Nanobody substitutions against an ACB domain-containing protein

A phenylalanine stands out at the binding site of this ACB domain-containing protein, just where a loop gives way to a helix. The rest of the site is mostly helical and mixes leucines and tyrosines with lysines and aspartates. All structures and binding outcomes described here are computational predictions, not experimental measurements.

The target sequence is: MSQEFNKAAEDVKNLNTTPSDNDLLELYSLYKQATVGDCNTDKPGFLDFKGKAKWEAWNNRKGMSQSDAEAAYVAKAHALVAAVGLKA

The binder is a nanobody (VHH), which starts as: QVQLVESGGGLVQPGGSLRLSCAASGFTFSDHWMNWVRQPPGKGLEWVSGISLDSSLITYADSVEGRFTIIRDNDKKMVYLQMTSLKTEDTAVYYCARAKGGLLDIDEDDWDVEGQGTQVTVSS

Co-folded model of the target and the binder:
């Protein structure tokens, strides 16, 4: 993964305010699409609420190239940093 | 240290209502998805309901959908379970459980029971 991608992944953990659930699921899904590619696991069982939501977000990225997902992740991270800033 | 303190259980008749409360401390409450789980007599834990950080995602087990409502208050660090139309099969010890990681924690997909629970008994 690129230096920009790795920096973006660190930055989103240090935002001044916690992003919305939708923003967090977007970041998660793009991260998995960039690092793994298309969703390649079975849908989690009904007992794993968070895991199911994460799986669905990632699975909805099917067909997106790893390079496009990487660029979109970096762009999303930059937008969040611009909106709320990083912790000191 | 992490603390989850459940309260509000009791003895009710079928068709009755209860509101359970869960008070959280010792961790950043707003960073964790929260769940209610229950343990019926002589059985293992079963998941009841879950709620995301900003309450935009909420789900229920099929057996309680339409009867139970999960609510969180991040300012007060509280989770609630409003139960209505209670049935004898709802009899259990109820626990709130935090998800072990956030959405950015790639490898974490589990939850912990950390409190004493609160007993709900539905009996005529």
């Amino acid at each position: 993964m690129s230096q920009e991608f790795n920096k973006a992944a660190e930055d989103v953990k240090n935002l001044n305010t916690t992003p919305s659930d939708n923003d967090l699921l977007e970041l998660y899904s793009l991260y998995k699409q960039a690092t793994v590619g298309d969703c390649n696991t079975d849908k989690p069982g009904f007992l794993d609420f968070k895991g199911k939501a994460k799986w669905e977000a990632w699975n909805n990225r099917k067909g997106m190239s790893q390079s496009d997902a990487e660029a979109a992740y970096v762009a999303k991270a930059h937008a969040l940093v611009a909106a709320v800033g990083l912790k000191a | 240290q992490v603390q989850l303190v459940e309260s509000g259980g009791g003895l009710v008749q079928p068709g009755g209502s209860l509101r359970l409360s869960c008070a959280a401390s010792g961790f950043t409450f707003s960073d964790h998805w929260m769940n209610w789980v229950r343990q019926p007599p002589g059985k293992g834990l079963e998941w009841v309901s879950g709620i995301s950080l900003d309450s935009s995602l909420i789900t229920y087990a099929d057996s309680v959908e339409g009867r139970f409502t999960i609510i969180r208050d991040n300012d007060k660090k509280m989770v609630y379970l409003q139960m209505t139309s209670l049935k004898t099969e709802d009899t259990a010890v109820y626990y709130c459980a935090r998800a072990k990681g956030g959405l950015l924690d790639i490898d974490e997909d589990d939850w912990d029971v950390e409190g004493q629970g609160t007993q709900v008994t539905v009996s005529s």

Residues are numbered sequentially along each chain rather than by an antibody scheme. Each step modifies the parent, meaning the best design so far, and is compared with it.

1. What happens on changing the binder's Ile106 to Glu? The substitution is favored by the calculation and is carried forward. The isoleucine, in the nanobody's long third binding loop, rests against the target's Tyr28 and Tyr31. Glutamate trades those contacts for a salt bridge with the target's Lys32, and this charge pairing probably outweighs the lost packing. Elsewhere, the binder's Trp33 and Asp109 settle against the target's Asp21 and Gly51, respectively.

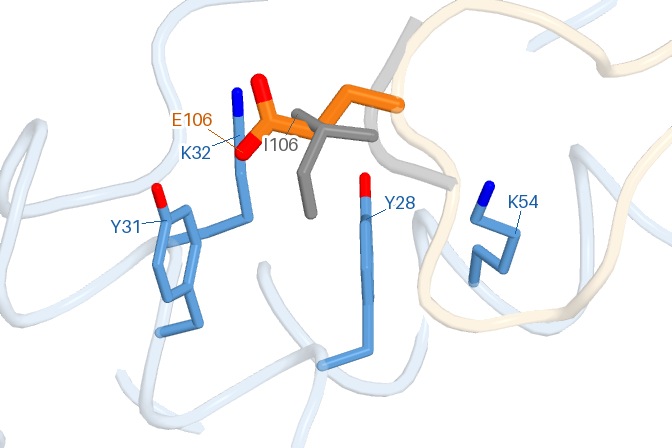
Ile106 to Glu, with the old side chain in gray, the new one in orange and the target's Tyr28, Tyr31, Lys32 and Lys54 in blue. Only one of the repeated predictions is pictured each time, with dashes for its possible hydrogen bonds; the text counts only contacts that most of the models share.

2. Does a charge reversal in the same loop, Glu108 to Arg, matter? Predicted binding is about the same, so the parent stays. Glu108 hydrogen bonds to the target's Lys50 through its backbone, while arginine makes no lasting contact. Neither side chain engages the target, which may be why the charge counts for so little.

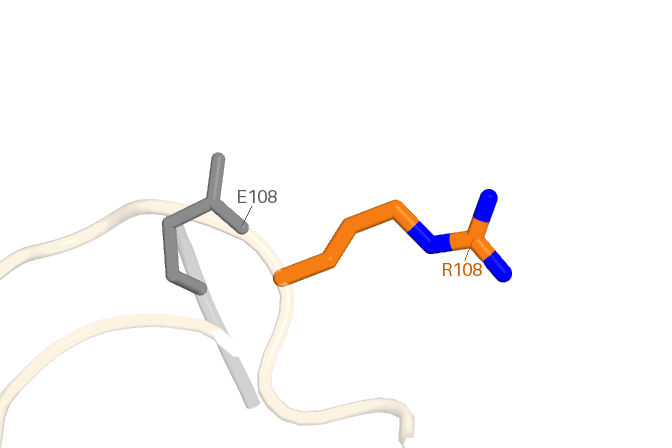
Glu108 to Arg, with no target residue near enough to be drawn.

3. How do Ala99 to Gln, Gly101 to Glu and Leu104 to Tyr fare together? They give a poorer predicted binder and are dropped. In the parent, Ala99 lies against the target's Lys50, the Gly101 backbone hydrogen bonds to that lysine, and Leu104 nestles among the target's Val12, Lys13, Leu24, Leu27 and Tyr28. The variant cannot be placed reliably on the target. All three substitutions add bulk, so crowding is plausible, but none can be singled out.

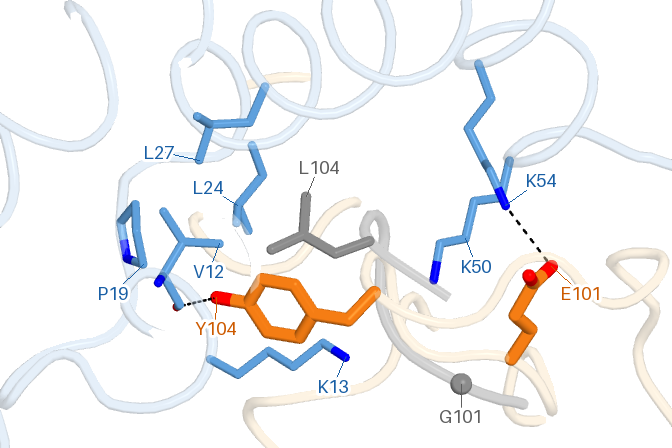
Leu104 to Tyr and Gly101 to Glu, near the target's Val12, Lys13, Leu24, Leu27 and Lys50.

4. What comes of removing a side chain, with Asp110 to Gly? The result is a better predicted binder and becomes the parent. The aspartate has no stable partner on the target, and glycine only grazes the target's Asp48. So faint a contact explains little, though the loop may benefit from extra flexibility or from shedding a negative charge near Asp48.

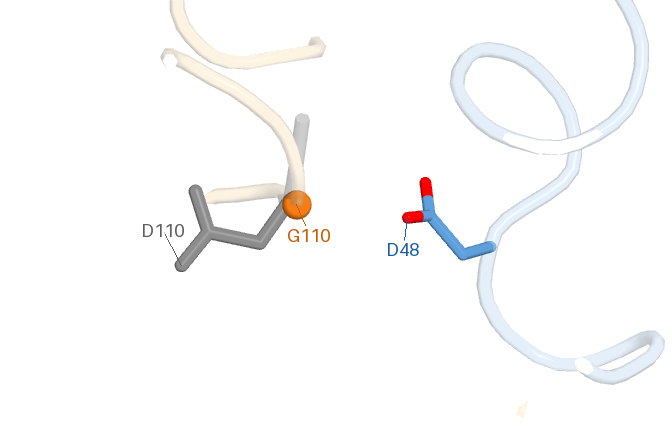
Asp110 to Gly, beside the target's Asp48.

5. How does the second binding loop take Leu53 to Arg? The calculation disfavors it, and leucine stays. Leu53 leans on the target's Asp21 and hydrogen bonds to it through the backbone. Arginine keeps both interactions, adding a salt bridge with Asp21 and a hydrogen bond to the backbone of the target's Pro19. These contacts do not explain the loss; confining a long, charged side chain may cost more than the new bonds return.

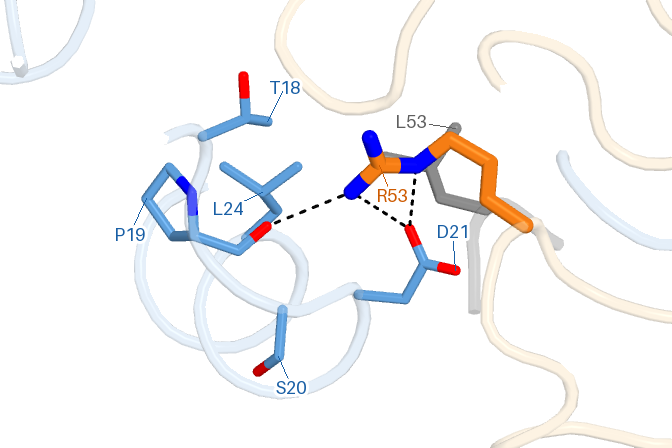
Leu53 to Arg, with the target's Thr18, Pro19, Ser20, Asp21 and Leu24.

6. What does Trp33 to Met do in the first binding loop? It makes a far poorer predicted binder and is discarded. The tryptophan spans two parts of the target, hydrogen bonding to Asp21 while pressing against that residue and against Phe49, Lys50 and Ala53. With methionine, no dependable model of the complex emerges. A flexible chain presumably cannot replace the broad, rigid ring.

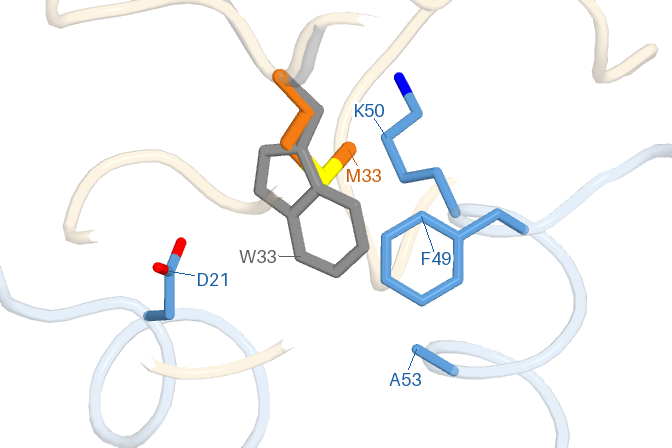
Trp33 to Met, laid onto the parent's pose, with the target's Asp21, Phe49, Lys50 and Ala53.

7. What is the joint effect of Asp31 to Glu, Asp54 to Glu and Glu106 to Arg? The set is disfavored by the calculation and is not kept. Glu31 turns a light touch on the target's Thr18 into a hydrogen bond, and Glu54 retains the hydrogen bonds with the target's Asp21. Arg106 lies against the target's Tyr28 and Tyr31 and bonds to its Tyr73, but gives up the Lys32 salt bridge and brings positive charge near the target's Lys13. That reversal is a plausible cause, although this step does not isolate it.

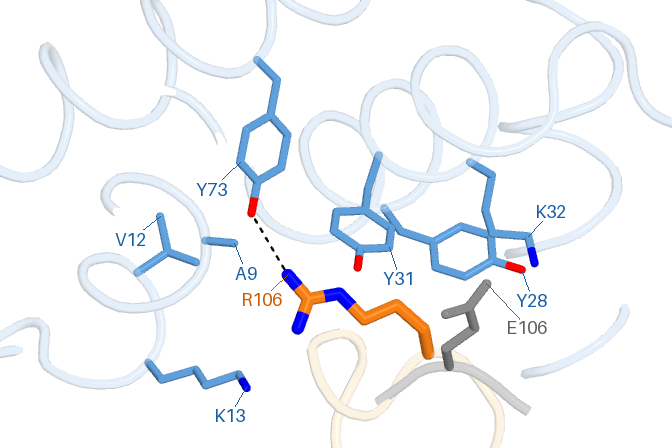
Glu106 to Arg, among the target's Lys13, Tyr28, Tyr31, Lys32 and Tyr73.

8. Does Thr59 to Ile suit a spot beside the target's Phe49? The variant is a poorer predicted binder, so threonine remains. Both side chains sit against the phenylalanine ring, and the contacts offer no reason for the difference. A more hydrophobic residue is not automatically an improvement, even next to an aromatic one.

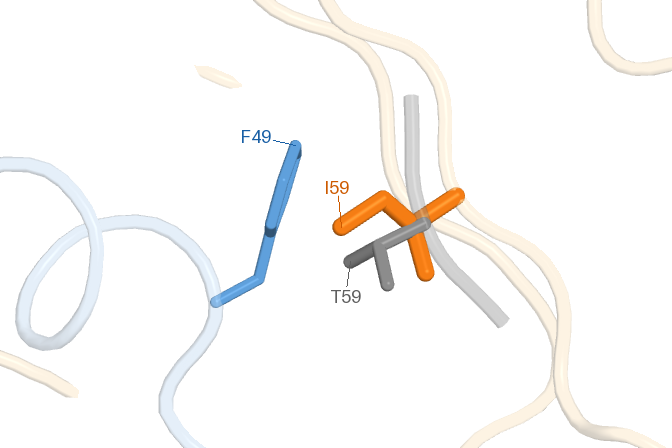
Thr59 to Ile, next to the target's Phe49.

9. What follows from Gly101 to Trp? The calculation strongly disfavors it, and the parent is unchanged. Glycine brings the third loop's backbone close enough to hydrogen bond with the target's Lys50, whereas the tryptophan variant finds no convincing bound position. There may be no room for a large ring, or the loop may need a bend that glycine adopts easily.

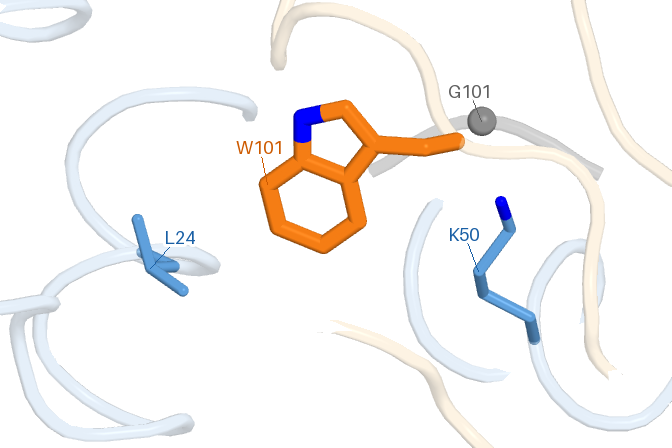
Gly101 to Trp, laid onto the parent's pose, with the target's Leu24 and Lys50.

10. How does the interface respond to Trp33 to Glu? This is a far poorer predicted binder, and tryptophan is retained. Glutamate could in principle pair with the target's Lys50, but the modelled complex is too uncertain to show any contact. Loss of the ring that covers the target's Phe49, Lys50 and Ala53 is the likely problem, perhaps compounded by placing an acid near its Asp21.

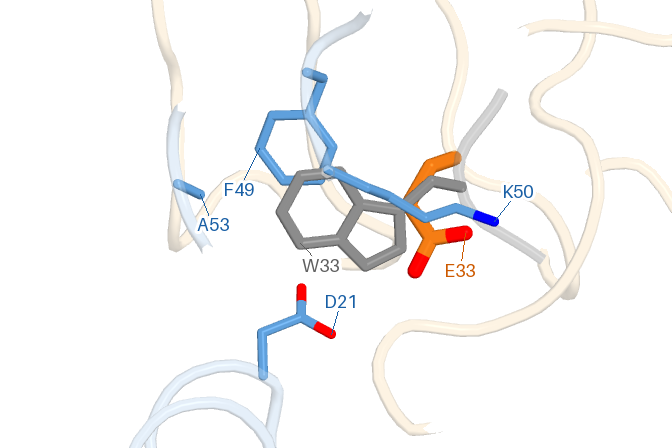
Trp33 to Glu, with the target's Asp21, Phe49, Lys50 and Ala53.

11. What about combining Asn35 to His, Gly50 to Ser and Ile58 to Leu? The combination is strongly disfavored by the calculation and is set aside. Each of the original binder residues just brushes the target's Phe49, and the variant has no trustworthy placement. These positions may shape the surface that receives the phenylalanine, but their separate roles are unresolved.

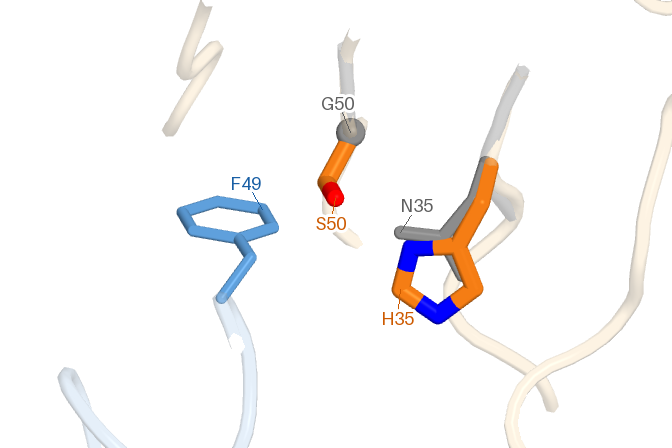
Asn35 to His and Gly50 to Ser, laid onto the parent's pose, with the target's Phe49.

12. What does an aromatic ring bring in Leu103 to Phe? The calculation rates the two about equally, so leucine stays. Leu103 fits among the target's Leu24, Leu25, Lys50 and Lys54, and phenylalanine reaches Tyr28 as well. However, the binder's Leu104 loses touch with Leu24, and a backbone hydrogen bond to Lys54 shifts from the binder's Asp105 to its Gly102. Gains and losses appear to cancel.

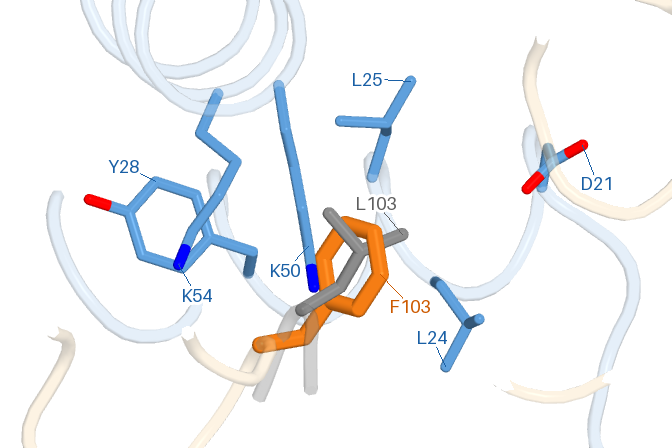
Leu103 to Phe, among the target's Leu24, Leu25, Tyr28, Lys50 and Lys54.

13. Can one ring stand in for another, with Trp33 to His? The calculation strongly disfavors the exchange, and it is dropped. Histidine is aromatic and can donate a hydrogen bond, yet the variant yields no reliable bound arrangement. Taken with methionine and glutamate, this suggests that the position depends on tryptophan's full breadth against the target's Phe49, Lys50 and Ala53.

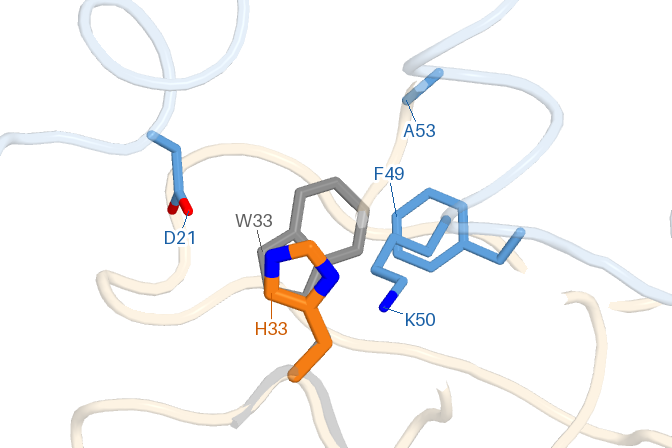
Trp33 to His, laid onto the parent's pose, with the target's Asp21, Phe49, Lys50 and Ala53.

14. Does Asp31 to Leu make a difference? Predicted binding is essentially level, and the parent stands. Aspartate only skims the target's Thr18, while leucine makes fuller contact with it. Since an acidic and a hydrophobic side chain serve about equally, this first-loop position probably lies on a tolerant rim of the interface.

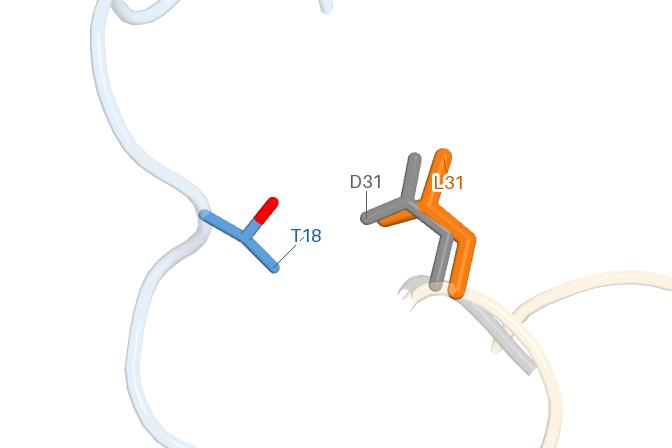
Asp31 to Leu, beside the target's Thr18.

15. What does a shorter side chain bring in Leu103 to Val? It gives a far better predicted binder, which becomes the parent. Valine keeps the contacts with the target's Leu24, Leu25 and Lys50, adds Tyr28, and hydrogen bonds to Lys54 through its backbone. The binder's Asp105 gains a salt bridge with the target's Lys13, although Trp33 lets go of the target's Asp21 and Gly101 loses its bond to Lys50. A compact, branched hydrophobic residue may let the whole loop seat better.

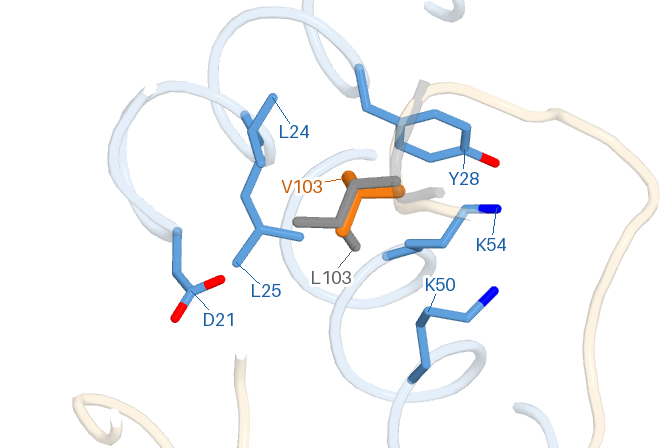
Leu103 to Val, among the target's Leu24, Leu25, Tyr28, Lys50 and Lys54.

16. How does a polar residue of similar size fare, in Val103 to Asn? It is strongly disfavored by the calculation, so valine is kept. Of valine's partners on the target, asparagine holds only Leu24. The binder's Leu104 and Asp105 also lose their contacts with the target's Lys13. An amide is costly to take out of water and probably suits this largely nonpolar patch badly.

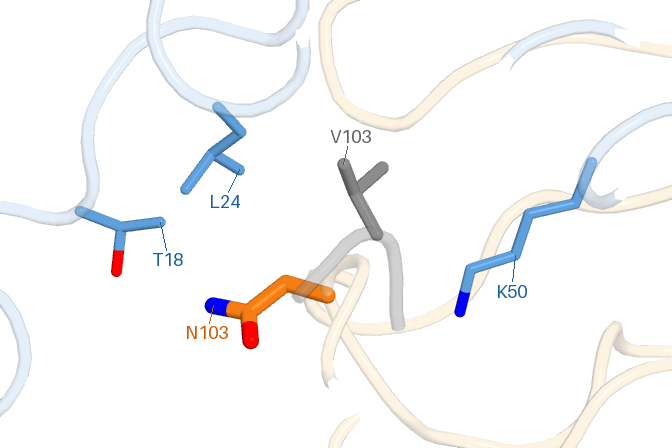
Val103 to Asn, with the parent laid onto the new pose, near the target's Thr18, Leu24 and Lys50.

17. What is the effect of Leu53 to Phe? A far poorer predicted binder results, and leucine again stays. The variant keeps the contacts with the target's Asp21, and its ring spreads onto Thr18, Ser20 and Leu24. The binder's Trp33 and Gly101 regain their earlier bonds, but its Val103, Asp105 and Glu108 lose their respective links to the target's Tyr28, Lys13 and Lys50. As with arginine, a larger residue adds local contacts to no benefit, here perhaps by unseating the third loop.

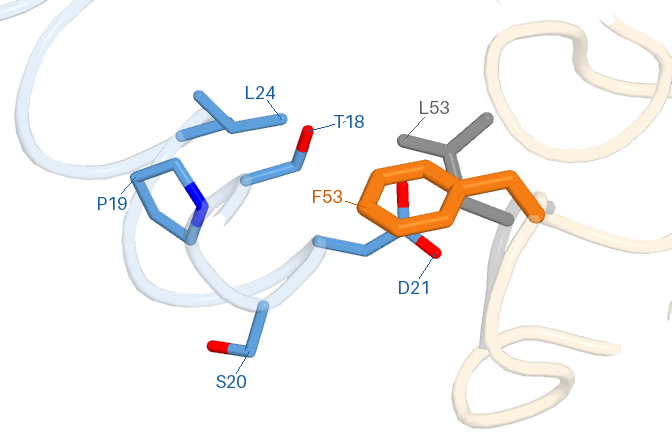
Leu53 to Phe, with the target's Thr18, Pro19, Ser20, Asp21 and Leu24.

18. How do Leu57 to Ile, Ala99 to Glu and Trp111 to Ile fare together? The set is favored by the calculation and is carried forward. Ile57 rests against the target's Leu25 and Phe49, which leucine only grazes. Glu99 keeps alanine's contact with the target's Lys50 and hydrogen bonds to the backbone of Phe49 and Lys50, despite the like charge of nearby Asp48. Ile111 gives up tryptophan's hydrogen bond to the backbone of the target's Leu47. The gains seem to outweigh the costs, but no single substitution can take the credit.

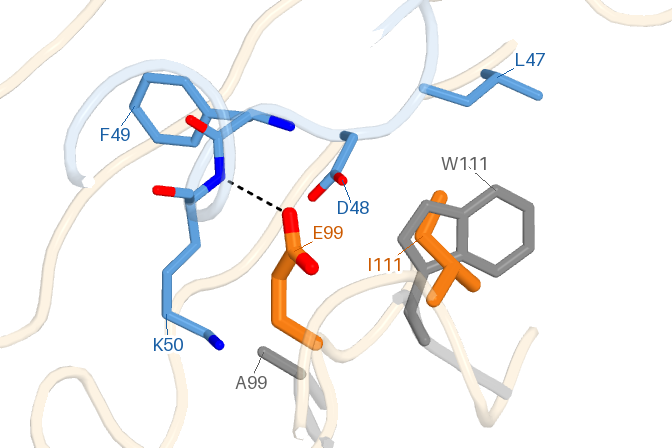
Ala99 to Glu and Trp111 to Ile, with the target's Leu47, Asp48, Phe49 and Lys50.

The best design overall comes from step 18 and carries Leu57 to Ile, Ala99 to Glu, Leu103 to Val, Ile106 to Glu, Asp110 to Gly and Trp111 to Ile. It is a far better predicted binder than the start, and its interface is modelled with confidence.

Its sequence is: QVQLVESGGGLVQPGGSLRLSCAASGFTFSDHWMNWVRQPPGKGLEWVSGISLDSSIITYADSVEGRFTIIRDNDKKMVYLQMTSLKTEDTAVYYCAREKGGVLDEDEDGIDVEGQGTQVTVSS

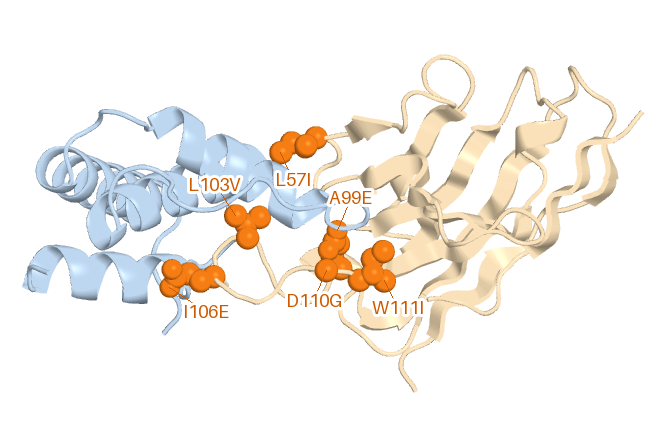
The whole final complex, with the target in pale blue, the binder in pale orange and the side chains that differ from the start as orange spheres.

What, then, does this target want from a binder? The predictions favor two closely fitted hydrophobic areas. In one, the binder's Trp33, Trp47, Ile57 and Thr59 gather around the target's Phe49, with tryptophan strongly preferred at 33 and threonine preferred to isoleucine at 59. In the other, a small nonpolar valine at 103 and its neighbor Leu104 cover the target's Leu24, Leu25, Leu27 and Tyr28.

Around these areas, the predictions favor matching polar groups. An acidic side chain at binder position 106 pairs with the target's Lys32, and Asp109 pairs with its Lys50 and Lys54. The binder's Ser52 and the backbone at 53 and 54 hold the target's Asp21, while Glu99 reaches the target's backbone. Glycine is preferred over the alternatives tried at binder positions 101 and 110, and positions 31 and 108 appear tolerant.

The calculations argue against replacing Trp33, enlarging Leu53 or Gly101, and making position 103 polar. A positive charge at 106 and changes at 35, 50 and 58 are also suspect, though they are tested only in combination. Extra contacts at a single residue are a poor guide to predicted binding, so each substitution is best judged by what happens across the whole interface.